Interviewer: We start from a nanobody modelled against the flagellar protein FlbD of Mobiluncus, possibly just one domain of it.

The target sequence is MIALKRLGGSEFVLNADLIERVESAPDTIIVMVDATRYIVEQTVTEVIELIREDRARLLARVEELIQEDNQKTTAPVQLSVAYSSPGKEE

The starting nanobody is DVQLVESGGGLVNPGGSLRLSCAASGRTSAILATGWFRQAPGKEREFVVAISDRGTTYDAVSLEGRFTISRDNAKNTVYLQINSLRPEDTAVYYCASSEVLNSERVYEVSEYDYWGQGTLVTVSS

Modelled complex:
Amino acid sequence: MIALKRLGGSEFVLNADLIERVESAPDTIIVMVDATRYIVEQTVTEVIELIREDRARLLARVEELIQEDNQKTTAPVQLSVAYSSPGKEE
Amino acid sequence: DVQLVESGGGLVNPGGSLRLSCAASGRTSAILATGWFRQAPGKEREFVVAISDRGTTYDAVSLEGRFTISRDNAKNTVYLQINSLRPEDTAVYYCASSEVLNSERVYEVSEYDYWGQGTLVTVSS
């Protein structure tokens, strides 16, 4: 989900996965897969960066969750590491 | 910001015709849809007709095609031609514009961001 502003300044949130294309003429127009069109204050470049940042934050959160799960699992698993830790030497 | 000013309202006889104008000013590039609504005394605003920035028209089926919308891009003006006027067409007619075009929501008052002051049409015998 990315946050955008209409030209009148009101904010709205858009599912970036449903964007078909982004046009500039001269204002930025977002065309959805269902043909709905929005004019927004952001430039085409800013829309691209919002999408990239949204995806980057998602991936970072996935990595955080993996680390949290590993800490939780590793702490109890150390009681059994002697039986199930293959090949970590070398 | 978009400003809309309606004009052309007045008193007409039943069966007559009238042409309303909606002049847009300000950031007119923000207009993806222009619609006409009407409000009779004691009633809610009712969708009449709309036109997209690319010329697609949308009309209320109940009005039987008596309302025709057109656009003059050079003048940033949208027109409403009203034909075969009836007493029940008596209302204040409002022009509205939206920064969104969604063909399934174009008839909804809440879809429109900017509104004019309205122009009164009175149909009498």

Numbering is sequential along each chain, with no antibody scheme. How does the nanobody sit?

Designer: Its CDR3 loop lies along a target strand, with E99 and L101 making backbone hydrogen bonds to the target's I39 and R37. From CDR1, L32 rests against that strand and R27 pairs with the target's D27. The binder's D53 and D113 form salt bridges with the target's R37 and R6, respectively. Every structure here, and every gain, loss or tie, is computed rather than measured.

Interviewer: What happens with V to A at position 100, in CDR3?

Designer: Predicted binding is weaker than for the parent, meaning the best design so far. V100 nestles against the target's R6 and Y38, whereas the alanine candidate cannot be placed reliably. A lone methyl group probably fills too little of that space.

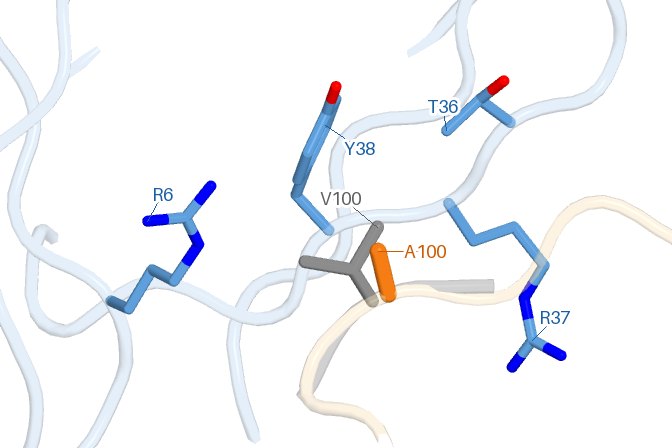
V to A at position 100 beside the target's R6, T36, R37 and Y38, with the old side chain gray, the new one orange and target residues blue. Only one of the repeated predictions is pictured each time, with dashes for its possible hydrogen bonds; the text goes by what most predictions agree on, which may be fewer bonds.

Interviewer: And next door, E to R at position 99?

Designer: The modelled interaction gets weaker. Besides pairing with the strand, E99 touches the target's L7 and hydrogen-bonds to the backbone of L7 and G8. With arginine, the pose becomes uncertain. A long, positive side chain may be unwelcome so near the target's R6.

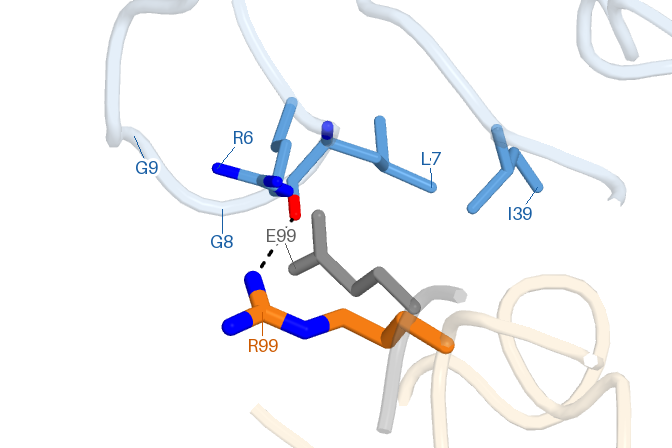
E to R at position 99, with the target's R6, L7, G8, G9 and I39.

Interviewer: What about N to K at position 102, further along CDR3?

Designer: This candidate has weaker predicted binding. N102 leans on the target's T36, but no dependable arrangement emerges with lysine. Its length or its charge could suit this arginine-rich surface poorly.

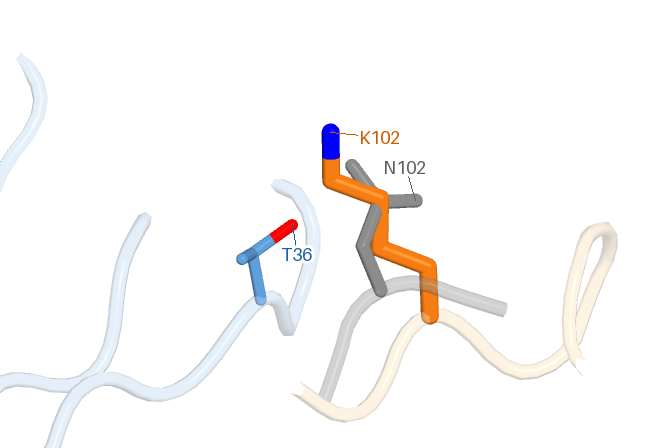
N to K at position 102, near the target's T36.

Interviewer: How does L to D at position 101 fare?

Designer: Predicted binding is stronger, and this becomes the parent. Leucine holds the target's R37 through the backbone alone. Aspartate keeps that hydrogen bond, lies against the arginine and forms a salt bridge with it, so matching the charge plausibly helps. The binder's N102 and R105 also gain hydrogen bonds to the target's T36 and Y38, respectively.

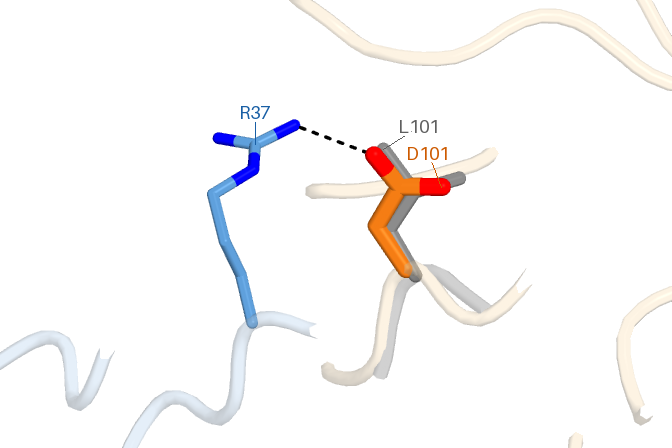
L to D at position 101, with the target's R37.

Interviewer: Over in CDR2, what does R to H at position 54 do?

Designer: The modelled interaction is essentially unchanged, so the parent stays. R54 touches the target's R37 but puts positive charge near both R37 and R21. Histidine keeps the contact, avoids the repulsion and hydrogen-bonds to R37. That looks favorable, so the contacts don't explain the tie.

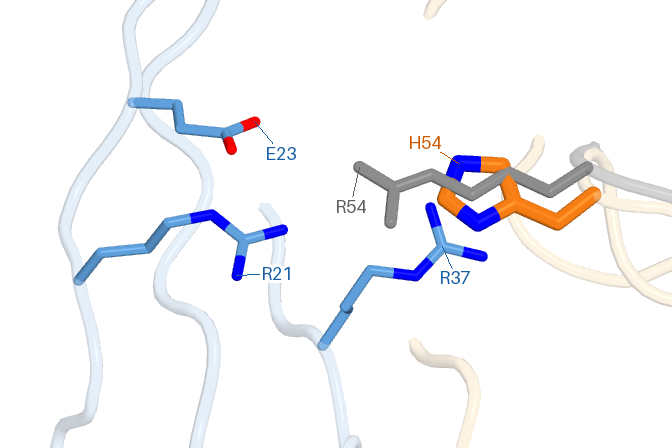
R to H at position 54, with the target's R21, E23 and R37.

Interviewer: And S to G at position 110, in CDR3?

Designer: Predicted binding stays about the same, and serine is retained. Neither residue has a lasting contact with the target, so there is presumably little to gain or lose.

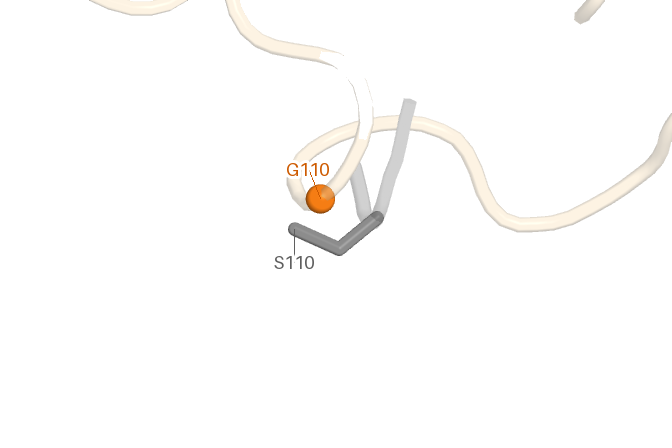
S to G at position 110, with no target residue close enough to draw.

Interviewer: What comes of V to W at position 100?

Designer: The modelled interaction gets much weaker. In this parent, valine sits against the target's Y38, while the tryptophan candidate finds no convincing pose. Its double ring may be too bulky beside the paired backbones.

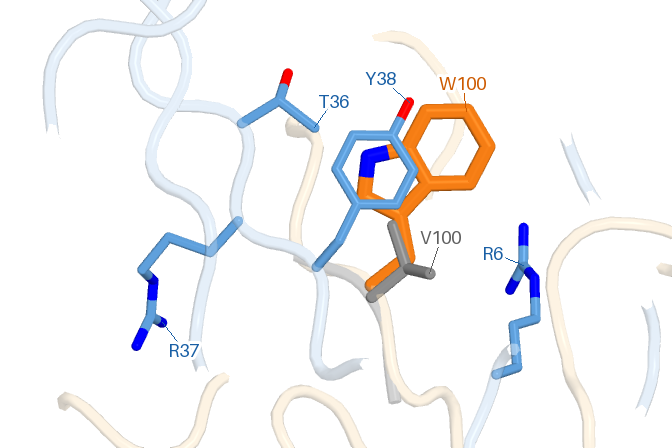
V to W at position 100, with the target's R6, T36, R37 and Y38.

Interviewer: And V to H at position 100?

Designer: Predicted binding is far weaker here too. Histidine puts a polar ring where valine meets the target's Y38, and the placement is again unreliable. Together with alanine and tryptophan, this suggests a need for valine's compact, branched shape, which also suits strands.

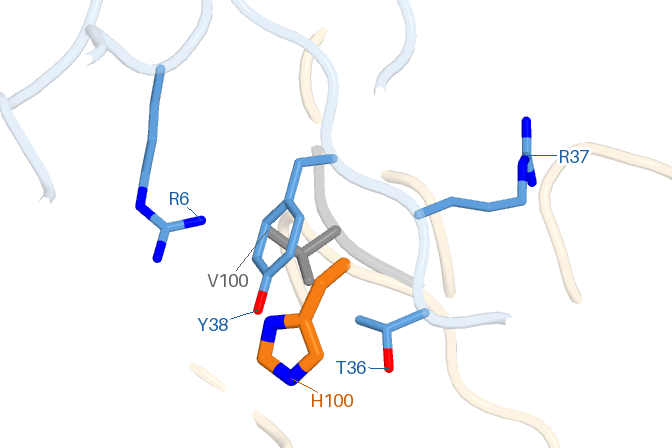
V to H at position 100, with the target's R6, T36, R37 and Y38.

Interviewer: What about E to V at position 99 together with R to L at position 105, both in CDR3?

Designer: Predicted binding is much stronger, and both replacements carry forward. V99 gives up glutamate's hydrogen bond to the target's L7 but keeps the backbone pairing and tucks against R6, L7 and I39. L105 loses arginine's hydrogen bond to the target's Y38 and makes no persistent contact. Elsewhere, the binder's E111 gains a backbone hydrogen bond with the target's R6, while D101 stops lying closely against the target's R37. Better nonpolar packing is a plausible reason, but neither replacement appears alone, so neither can take the credit.

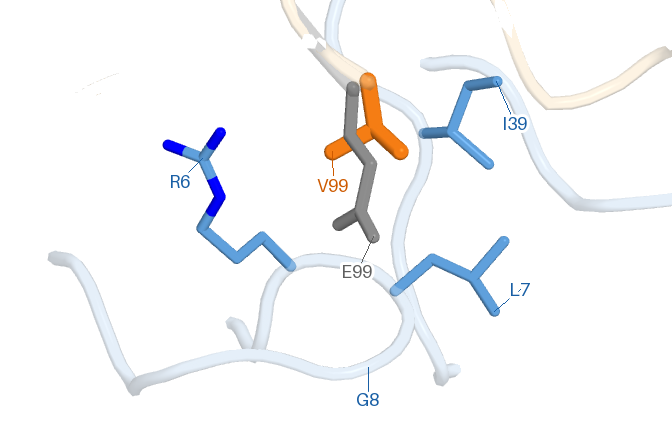
E to V at position 99, with the target's R6, L7, G8 and I39.

Interviewer: How does D to Y at position 53, in CDR2, turn out?

Designer: The modelled interaction becomes far weaker. Tyrosine touches the target's R37 and hydrogen-bonds to it, but aspartate's salt bridge is gone, and so is the one from the binder's D101. The binder's R54 no longer crowds the target's R21, yet that relief apparently cannot make up for the lost charge pairs.

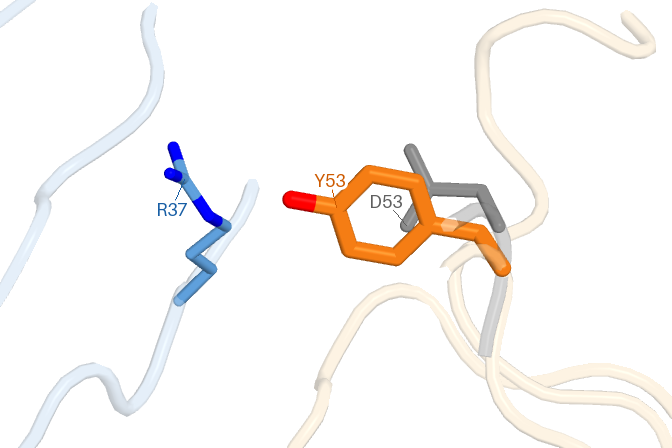
D to Y at position 53, with the target's R37.

Interviewer: Take L to F at position 32, in CDR1, with V to A at position 100.

Designer: Much weaker binding is predicted. The parent's L32 rests on the target's R37 and I39, and its V100 on the target's Y38, but this candidate has no trustworthy pose. Alanine was unfavorable alone in the starting design, so phenylalanine's share is unclear.

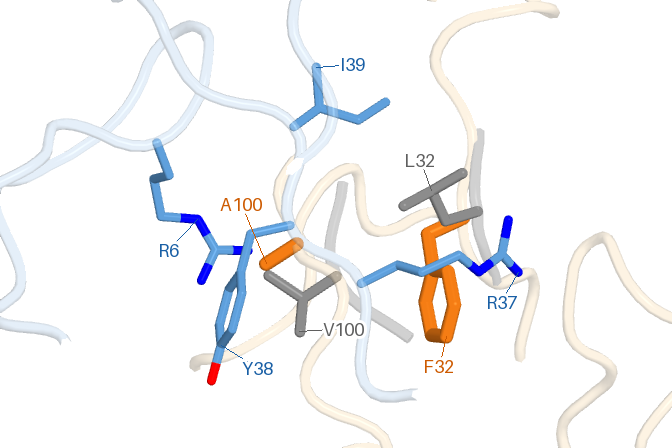
L to F at position 32 and V to A at position 100, laid onto the parent's pose, with the target's R6, R37, Y38 and I39.

Interviewer: And R to D at position 54 with D to L at position 101?

Designer: The modelled interaction gets weaker. D54 escapes the repulsion from the target's arginines but drops out of contact. L101 keeps the backbone bond to the target's R37 and loses the salt bridge, while the binder's V100 regains contact with the target's R6. The lost bridge fits the earlier result at 101, though position 54 may contribute too.

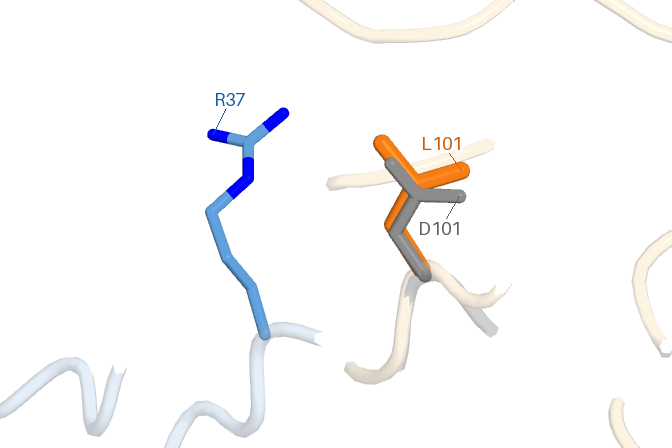
D to L at position 101, with the target's R37.

Interviewer: What of L to E at position 32 with D to E at position 101?

Designer: For this pair, predicted binding is far weaker. The parent's L32 covers the target's R37 and I39, and its D101 bridges to R37, but the candidate's placement is uncertain. Charge at a nonpolar contact could be responsible, as could the longer acid at 101.

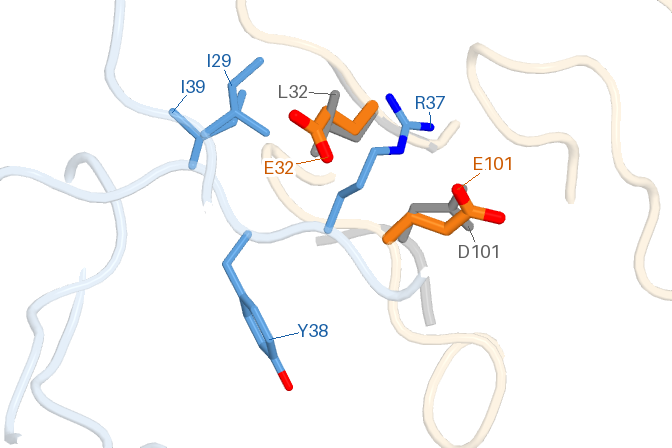
L to E at position 32 and D to E at position 101, laid onto the parent's pose, with the target's I29, R37, Y38 and I39.

Interviewer: What does N to S at position 102 give?

Designer: Stronger predicted binding, making this the parent. Serine still touches the target's T36 but lacks asparagine's hydrogen bond to it, so the contacts don't account for the gain. Given the lysine result, a small side chain may simply fit better.

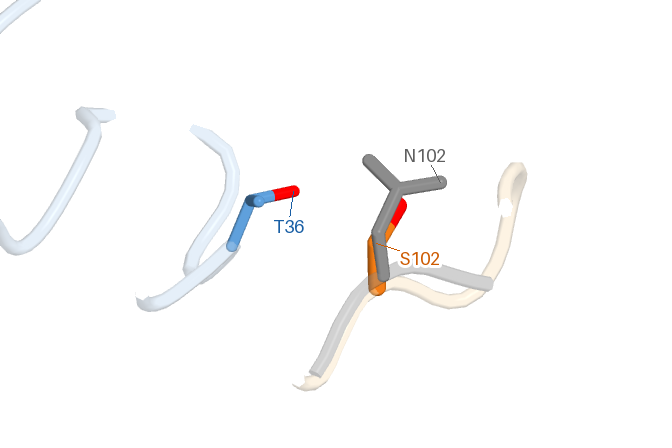
N to S at position 102, with the target's T36.

Interviewer: And D to L at position 53?

Designer: The modelled interaction is weaker. Leucine does not engage the target's R37, and the salt bridges from both D53 and D101 disappear, although the binder's R54 is again relieved of the target's R21. This suggests D53 helps hold the arginine where D101 can reach it.

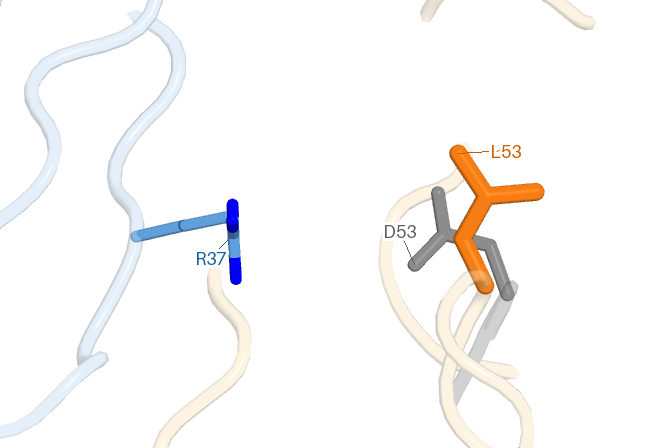
D to L at position 53, with the target's R37.

Interviewer: How does D to Y at position 53 do in this parent?

Designer: Once more, predicted binding is much weaker. Tyrosine trades the salt bridge for a hydrogen bond and contact with the target's R37, and the binder's D101 loses its bridge too. Since it fares worse than leucine, bulk may add to the cost of losing the charge.

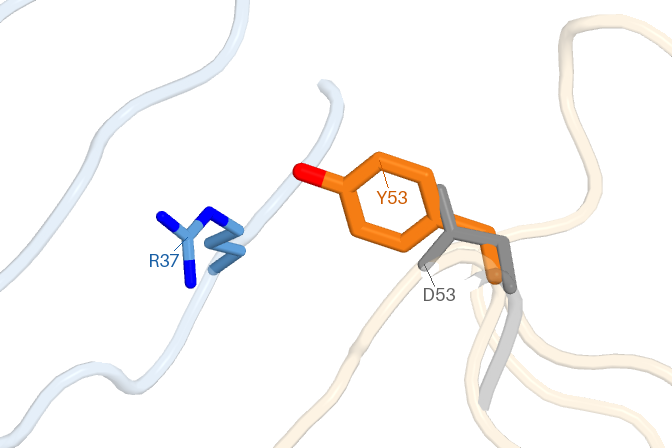
D to Y at position 53, with the target's R37.

Interviewer: What about L to T at position 32?

Designer: The modelled interaction gets far weaker. Leucine spans the target's R37 and I39, whereas the threonine candidate cannot be positioned with confidence. Shorter and more polar, threonine probably covers that patch poorly.

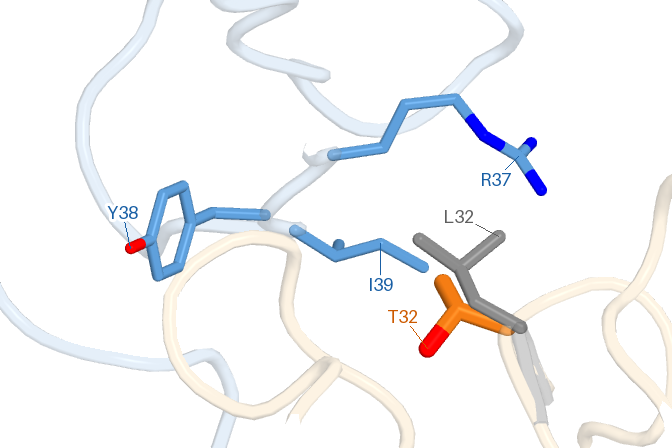
L to T at position 32, laid onto the parent's pose, with the target's R37, Y38 and I39.

Interviewer: Which design comes out best overall?

Designer: The one carrying V99, D101, S102 and L105. Its predicted binding is much stronger than the starting design's, and its interface is modelled with confidence.

Its sequence is DVQLVESGGGLVNPGGSLRLSCAASGRTSAILATGWFRQAPGKEREFVVAISDRGTTYDAVSLEGRFTISRDNAKNTVYLQINSLRPEDTAVYYCASSVVDSSELVYEVSEYDYWGQGTLVTVSS

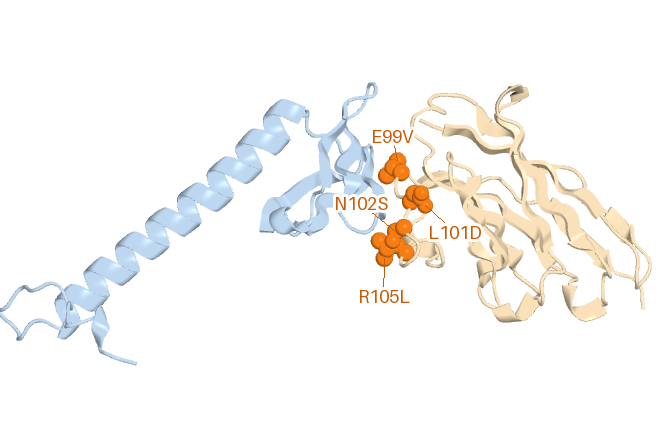
The final complex, with the target pale blue, the binder pale orange and side chains that differ from the start as orange spheres.

Interviewer: So what does this target want from a binder?

Designer: The predictions favor backbone pairing from binder positions 99 and 101 to the target's I39 and R37, flanked by nonpolar side chains: leucine at 32, valine at 100, and valine at 99, which is supported only together with leucine at 105. They favor aspartates at 53 and 101 around the target's R37, and a small serine at 102 against its T36. The binder's E111 and D113 pair with the target's R6, and its R27 with the target's D27, though no replacement tests these. Histidine at 54 and glycine at 110 make little difference. The predictions argue against long positive side chains at 99 or 102, shrinking or enlarging V100, swapping out L32, and removing either acid that holds the target's R37.